Student: The target is a plasmid stabilization system protein from the Terrabacteria group.

Target sequence: MNKPKYNLSFLPIFQEDLYEVTYYITNALKNPGAAHRLLDDIEFAISKRLEMPLSFPKYQSSKLRKQVYYRINVRNFSIFYVVIGNTMEVRRLLYAKKNIDELLK

Starting minibinder: MSREEKVKAMKEAVDEYTEELRERVKETKTPEESEAIFEELAEKLKEKAKELKVDSQDASAMQFRLVLRSFLILQ

Folding the sequences together gives this model.
């Protein structure tokens, strides 16, 4: 296969992660400009990864999992996705120093 | 239309729908009303992708773009 095309999908929990992060930056840190810029960076990073989502190192998890996770680092956050068929499915946006293996899946 | 022209048209639609969302939510009384407006605009974007024959990868990326642009408005 010369150039597989992948569709982009995201889980409802990823939308909740986005909401929590943007709400915190906007309201607790009082920095809506930073929230906007973070969303722009997330879009760029995901769109770029969508071109070749399998061409990156697999996330090395301490737990056994049914699916292989991949990580995108954006600022202080990590975006986690899997590839199912021709779909790049974005699952979580987690603060990079959180206990990631307990939160995935 | 070329792929580049289709994507440009879709980005312009996302910008237009984002501004329409921003204006219409000023008149809503509940979060559910605001979410309904968003869903209406997301469906319009899907219909525009079909009209322009945008491939599924670009269409799904543009839907995601609308979601991201709408987050700060819907809070």
């Amino acid at each position: 296969m010369n150039k597989p095309k992948y569709n982009l999908s995201f889980l409802p929990i990823f939308q909740e992660d986005l909401y929590e992060v943007t709400y915190y930056i906007t309201n607790a840190l009082k920095n809506p400009g930073a929230a906007h810029r973070l969303l722009d960076d997330i879009e760029f990073a995901i769109s770029k990864r969508l071109e070749m989502p399998l061409s990156f190192p697999k996330y090395q998890s301490s737990k056994l999992r049914k699916q292989v996770y991949y990580r995108i680092n954006v600022r202080n956050f990590s975006i986690f996705y899997v590839v199912i068929g021709n779909t790049m499915e974005v699952r979580r946006l987690l603060y990079a120093k959180k206990n990631i293996d307990e939160l995935l899946k | 239309m070329s792929r580049e022209e289709k994507v440009k048209a879709m980005k312009e639609a996302v910008d237009e729908y984002t501004e329409e969302l921003r204006e219409r939510v000023k008149e809503t009384k509940t979060p559910e009303e605001s979410e309904a407006i968003f869903e209406e605009l997301a469906e319009k974007l899907k219909e525009k992708a079909k009209e322009l024959k945008v491939d599924s990868q670009d269409a799904s990326a543009m839907q995601f773009r609308l979601v991201l642009r709408s987050f700060l408005i819907l809070q």

Every structure and binding effect here is computed, not measured.

The binder's Gln57 lies against target Tyr6 and Leu50, hydrogen-bonds to the Tyr6 backbone, and bonds to Asn7 through its own backbone. I need predicted binding at least as good as the start's. Does Gln57Met clear that bar?

Tutor: No, it falls far short, with no reliable pose predicted. Methionine is similar in length but lacks the amide, so the missing polar tip may be responsible.

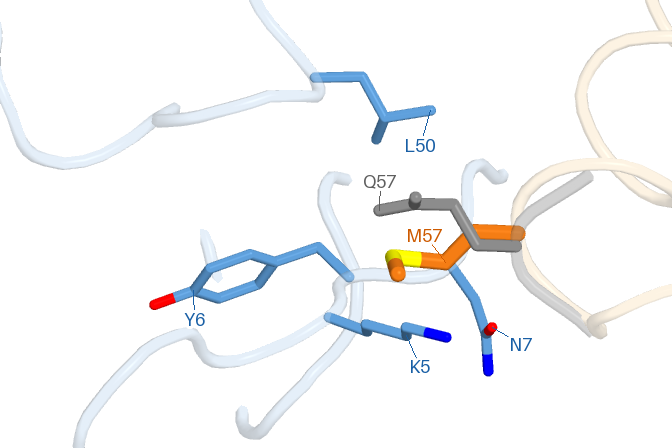
Gln57Met overlaid on the earlier pose, with the old side chain gray, the new one orange, and target Lys5, Tyr6, Asn7 and Leu50 blue. Only one of the repeated predictions is pictured each time, with dashes for its possible hydrogen bonds; the text counts only contacts that most of the models share.

Student: Would Gln57Leu, at that same spot by target Tyr6 and Leu50, be expected to raise or lower binding?

Tutor: Lower it sharply, most likely. Again no convincing complex emerges. Leucine might suit Leu50, but it offers the target's backbone no hydrogen-bonding partner.

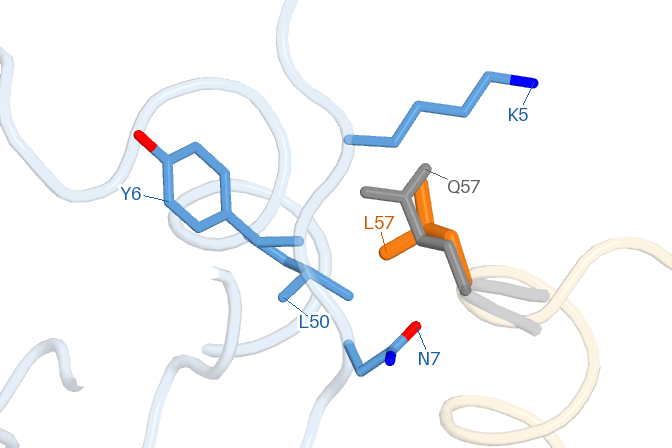
Gln57Leu overlaid on the earlier pose, near target Tyr6, Asn7 and Leu50.

Student: Does Gln57His weaken or strengthen the modelled association?

Tutor: It strengthens it, and this mutant becomes the incumbent. Histidine keeps glutamine's contacts, and binder Arg69 gains a salt bridge to target Glu43. A stiffer side chain that remains polar may help, though the local contacts don't explain the gain.

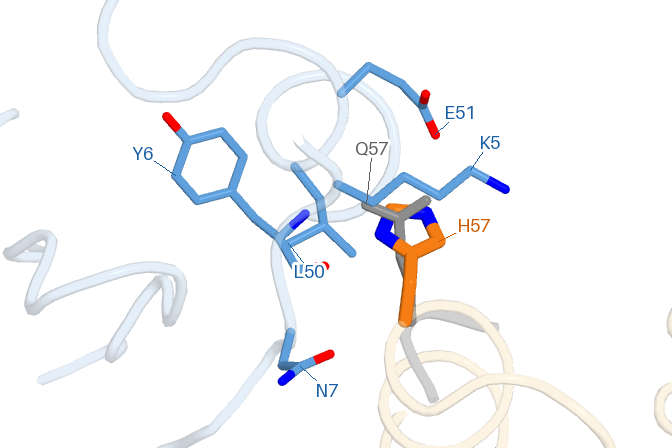
Gln57His beside target Tyr6, Asn7 and Leu50.

Student: Leu72, on the binder's third helix, rests against target Ala35, His36 and Leu39. I'm deciding whether to order Leu72Asp. Is it predicted to bind better or worse than the incumbent?

Tutor: Much worse, and its placement is uncertain. Burying a carboxylate on this largely nonpolar patch would probably mean shedding water for little in return.

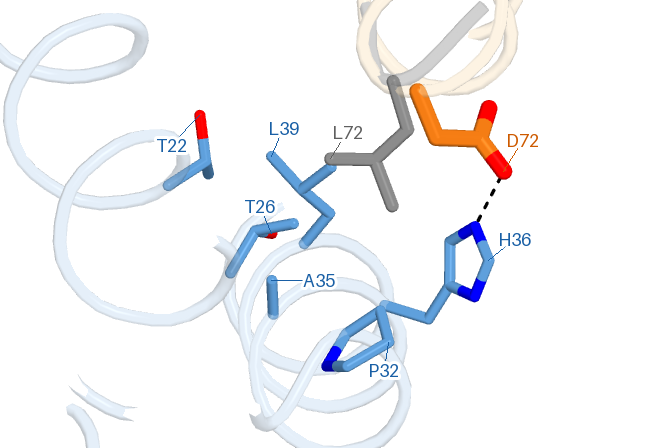
Leu72Asp with target Ala35, His36 and Leu39.

Student: The binder's Ser60 touches target Leu8 and hydrogen-bonds to its backbone. Give a verdict on Ser60Ile: tighter, looser or the same?

Tutor: Far looser, by prediction, with no dependable pose. Isoleucine removes the hydroxyl and adds branched bulk against a target strand, and either could be the trouble.

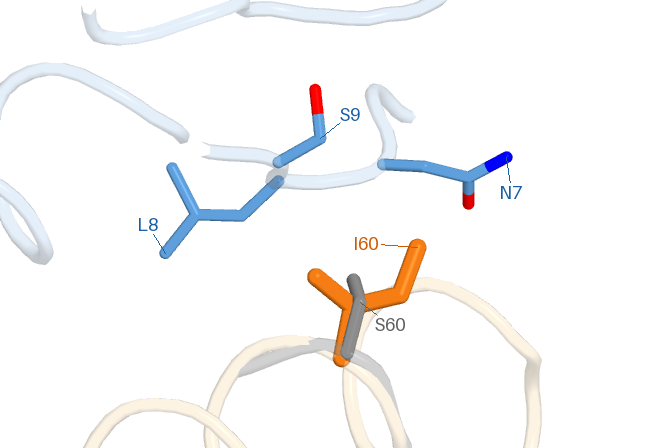
Ser60Ile overlaid on the earlier pose, beside target Asn7, Leu8 and Ser9.

Student: The binder's Leu68 leans on target Glu43. Does Leu68Glu retain, exceed or fall short of the incumbent's predicted binding?

Tutor: It falls well short, and no pose can be trusted. The swap would put one negative charge next to another in largely hydrophobic surroundings, a likely source of repulsion.

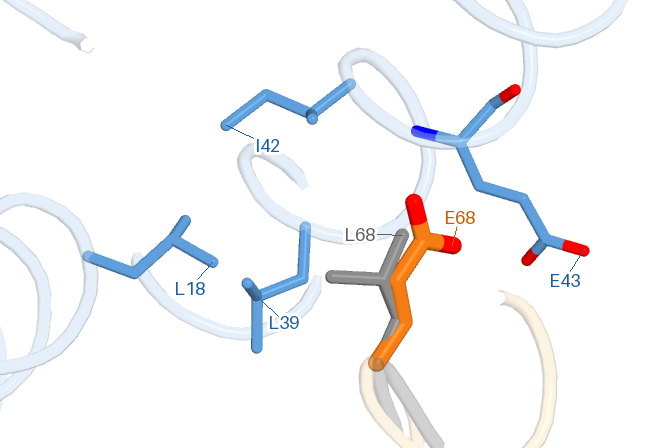
Leu68Glu overlaid on the earlier pose, among target Leu18, Leu39, Ile42 and Glu43.

Student: The binder's Phe71 sits on target Leu18 and Tyr19. Does Phe71Ile at least match the incumbent?

Tutor: Yes, it is predicted to surpass it by a wide margin, and it takes over. Isoleucine keeps both contacts and adds target Leu39, while binder Leu72 now reaches target Thr22. A smaller side chain may let the helix settle more closely than the ring allows.

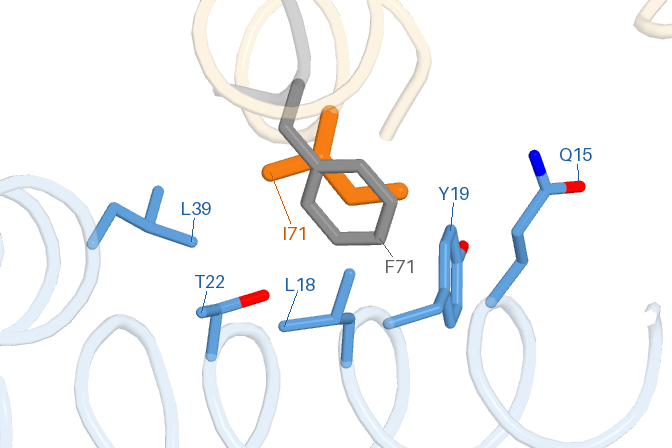
Phe71Ile among target Leu18, Tyr19, Thr22 and Leu39.

Student: The binder's loop residue Asp55 forms a salt bridge with target Lys5, and its Leu72 touches target Thr22, Ala35, His36 and Leu39. Would Asp55Thr with Leu72Asn be expected to raise or lower binding?

Tutor: Lower it greatly, most likely. Thr55 makes no lasting contact, and Asn72 trades leucine's packing for a hydrogen bond to target His36. Both losses could matter, and this mutant can't separate them.

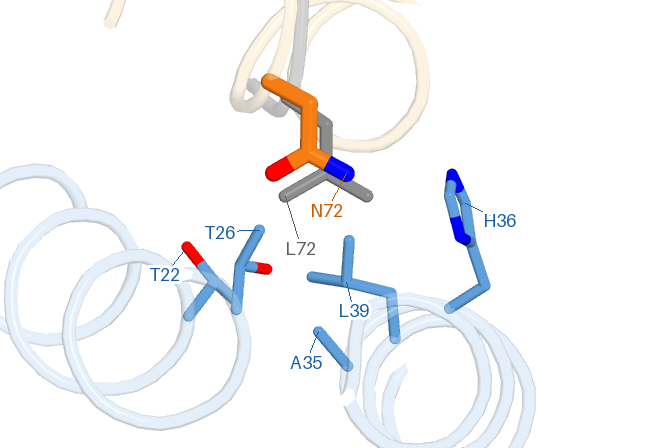
Leu72Asn near target Thr22, Ala35, His36 and Leu39.

Student: The binder's Leu66 is on the third helix but has no steady contact with the target. Does Leu66Phe weaken or strengthen the association?

Tutor: Neither, in the prediction, so Leu66 stays. Phenylalanine doesn't engage the target either, which probably explains the indifference.

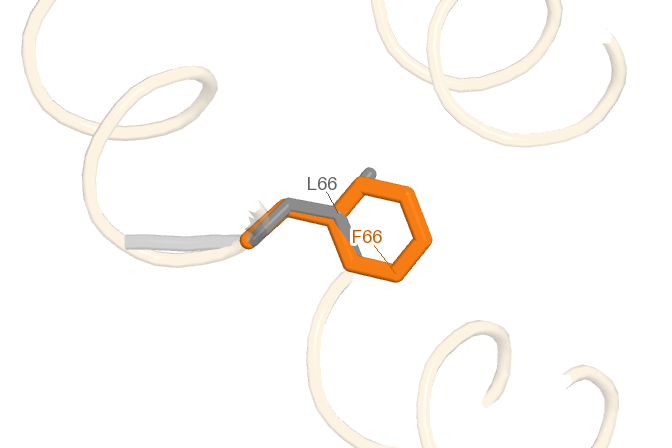
Leu66Phe, with no target residue near enough to draw.

Student: The binder's terminal Gln75 hydrogen-bonds to target Thr22 and the Tyr19 backbone, and touches Tyr23. Before I order Gln75Tyr, should I expect better or worse binding?

Tutor: Worse; predicted binding drops steeply. Tyrosine rests on target Tyr19 but makes neither hydrogen bond, and binder Leu72 loses touch with target Ala35. The ring apparently can't stand in for the amide.

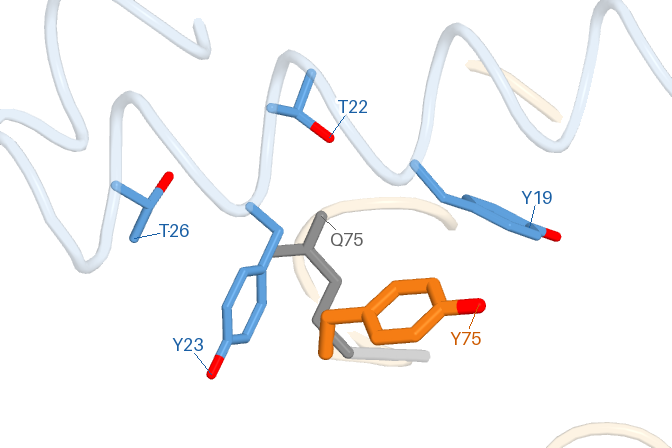
Gln75Tyr beside target Tyr19, Thr22 and Tyr23.

Student: And your verdict on Gln75Arg, replacing that same amide?

Tutor: Looser, as modelled, though less drastically than with tyrosine. Arginine only grazes target Tyr19, and the binder's Leu72 again leaves target Ala35. Polarity alone seems insufficient here; glutamine's reach and bonding geometry probably count.

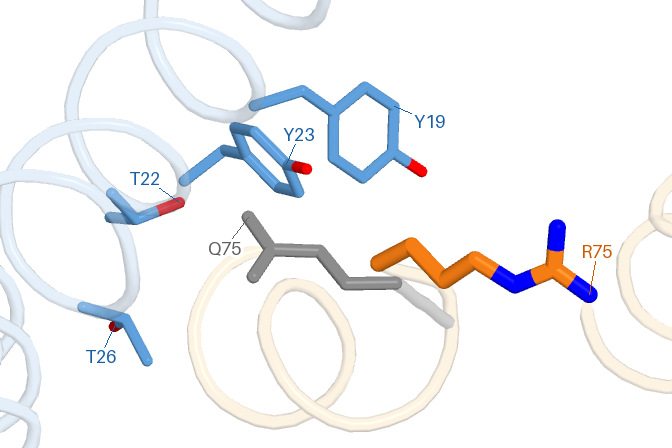
Gln75Arg near target Tyr19, Thr22 and Tyr23.

Student: The incumbent's His57 touches target Lys5 and Leu50, bonds to the Tyr6 backbone, and bonds to Asn7 through its own backbone. Does His57Lys retain, exceed or fall short of its binding?

Tutor: It is predicted to retain it, so His57 stays. Lysine lies along target Pro4 through Asn7, keeping the Asn7 bond but not the Tyr6 one. Meanwhile binder Arg3 leaves the like-charged target Lys5, touches Lys3 and bonds to the Asn2 backbone. The Tyr6 bond thus looks replaceable; what the tolerated residues at 57 share is a polar end.

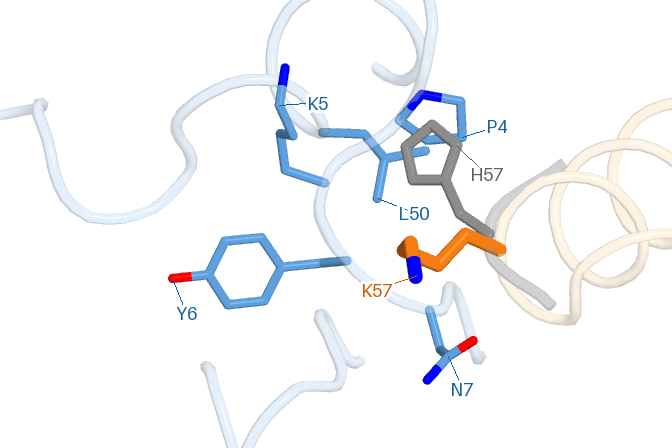
His57Lys alongside target Pro4, Lys5, Tyr6 and Asn7.

Student: The binder's Ile71 contacts target Leu18, Tyr19 and Leu39, next to Leu72 on its patch around target Ala35. Does Ile71His with Leu72Tyr reach the incumbent's level?

Tutor: No, its computed binding is far below it. His71 loses target Leu39, Tyr72 loses Thr22 and Ala35, and binder Gln75 gives up its bond to the Tyr19 backbone. Two polar rings may fit poorly here, though neither can be blamed individually.

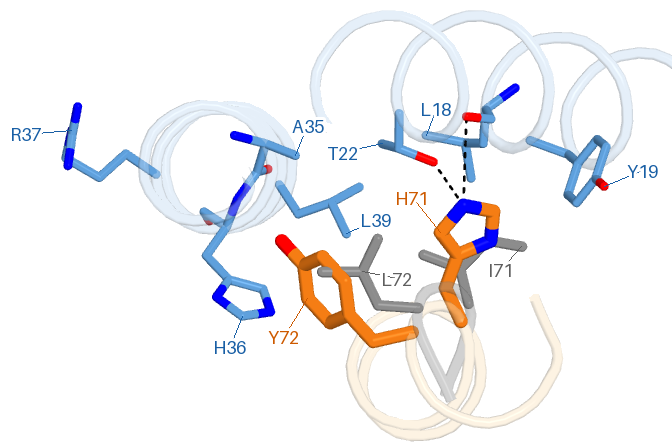
Ile71His and Leu72Tyr among target Leu18, Tyr19, His36 and Leu39.

Student: The binder's Ala59 makes no lasting target contact, while Ile71 has those same partners. Would Ala59Phe with Ile71Ala be expected to raise or lower binding?

Tutor: Neither; it would likely leave binding about unchanged, and the incumbent stands. Phe59 stays clear of the target. Ala71 keeps target Tyr19, loses Leu18 and Leu39, and bonds to Thr22 through its backbone. Binder Leu72 leaves Thr22, and Gln75 exchanges its hydrogen bonds for one to target Asn27. Avoiding a ring at 71 may matter more than reaching Leu39, although the second swap clouds that inference.

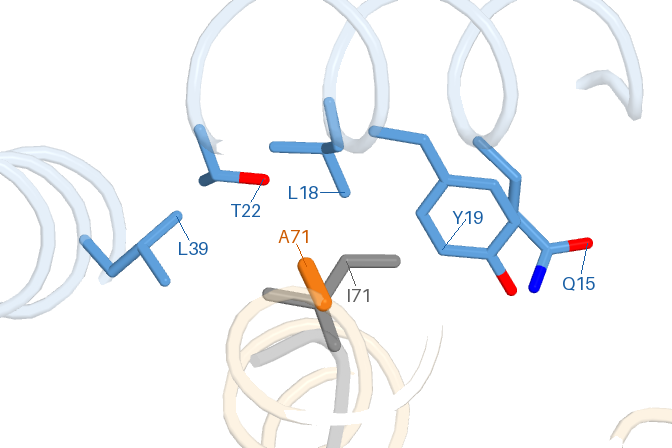
Ile71Ala near target Leu18, Tyr19, Thr22 and Leu39.

Student: Thr18, in the binder's first helix, has no steady target contact, and Ala61, in the third, just brushes target Leu8 and Leu50. Does Thr18Val with Ala61Leu weaken or strengthen the association?

Tutor: It strengthens it in the prediction, and both swaps join the incumbent. Val18 remains off the interface, while Leu61 settles against target Ser47 and Leu50. Binder Phe64 gains target Ile42, though binder Ser56 and His57 lose their bonds to target Asn7. Leucine plausibly fills space that alanine left empty, but Val18 could contribute through the binder's fold.

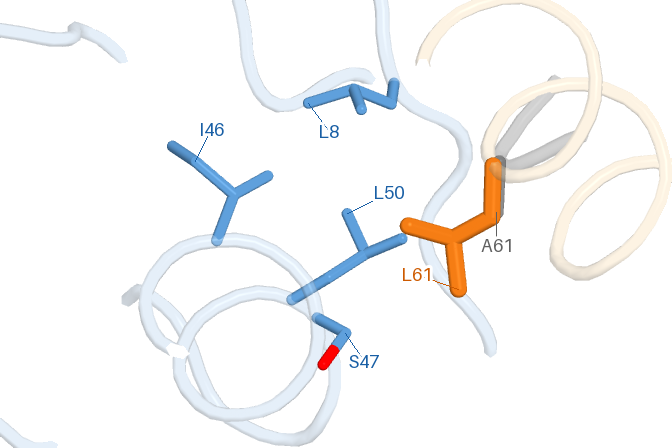
Ala61Leu among target Leu8, Ile46, Ser47 and Leu50.

Student: The binder's Ser56 now only skims target Asn7. If I ordered Ser56Arg, should I expect better or worse binding?

Tutor: Neither, the prediction is about the same, so Ser56 stays. Arginine also hardly meets Asn7, and its extra length finds no new partner.

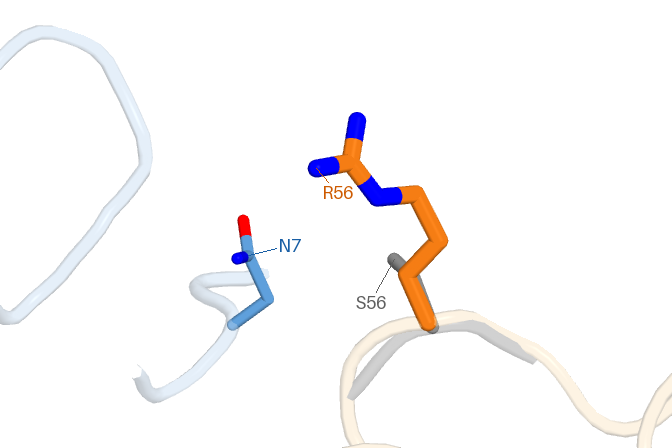
Ser56Arg beside target Asn7.

Student: Which design comes out best overall?

Tutor: The one carrying Thr18Val, Gln57His, Ala61Leu and Phe71Ile. It is predicted to bind far better than the start, with a confidently modelled interface.

Its sequence: MSREEKVKAMKEAVDEYVEELRERVKETKTPEESEAIFEELAEKLKEKAKELKVDSHDASLMQFRLVLRSILILQ

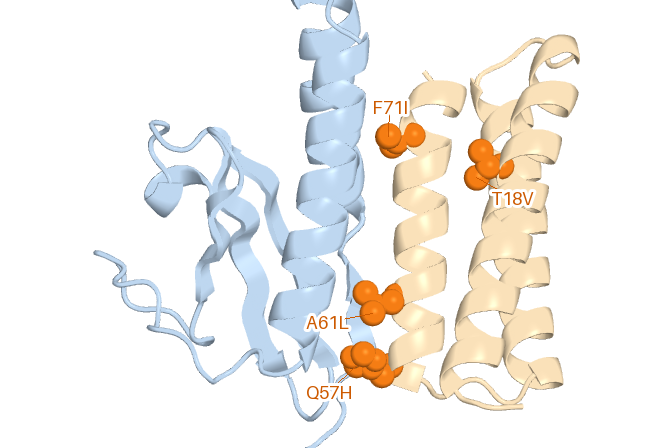
The whole final complex, with the target pale blue, the binder pale orange, and side chains changed from the start as orange spheres.

Student: What does this target want from a binder?

Tutor: The predictions favor a hydrophobic stripe along the binder's third helix. Leu61 meets target Leu50, Phe64 covers Leu8, Phe10, Phe14, Ile42 and Ile46, and Val67 touches Phe10. Leu68 lies on target Leu18, Ile42 and Glu43, Ile71 on Tyr19 and Leu39, and Leu72 on Thr22, Ala35, His36 and Leu39.

Polar residues frame that stripe: histidine or lysine at binder position 57, a small Ser60 bonding to the target's Leu8 backbone, and Gln75 bonding to target Tyr19 and Thr22. Binder Asp55 pairs with target Lys5, and Arg65 and Arg69 with Glu43, although those charges, like Phe64 and Val67, aren't tested on their own.

The predictions argue against nonpolar side chains at binder position 57, isoleucine at 60, acids at 68 or 72, a bulky ring at 71, and tyrosine or arginine at 75. Larger side chains at 56 and 66 bring no expected gain.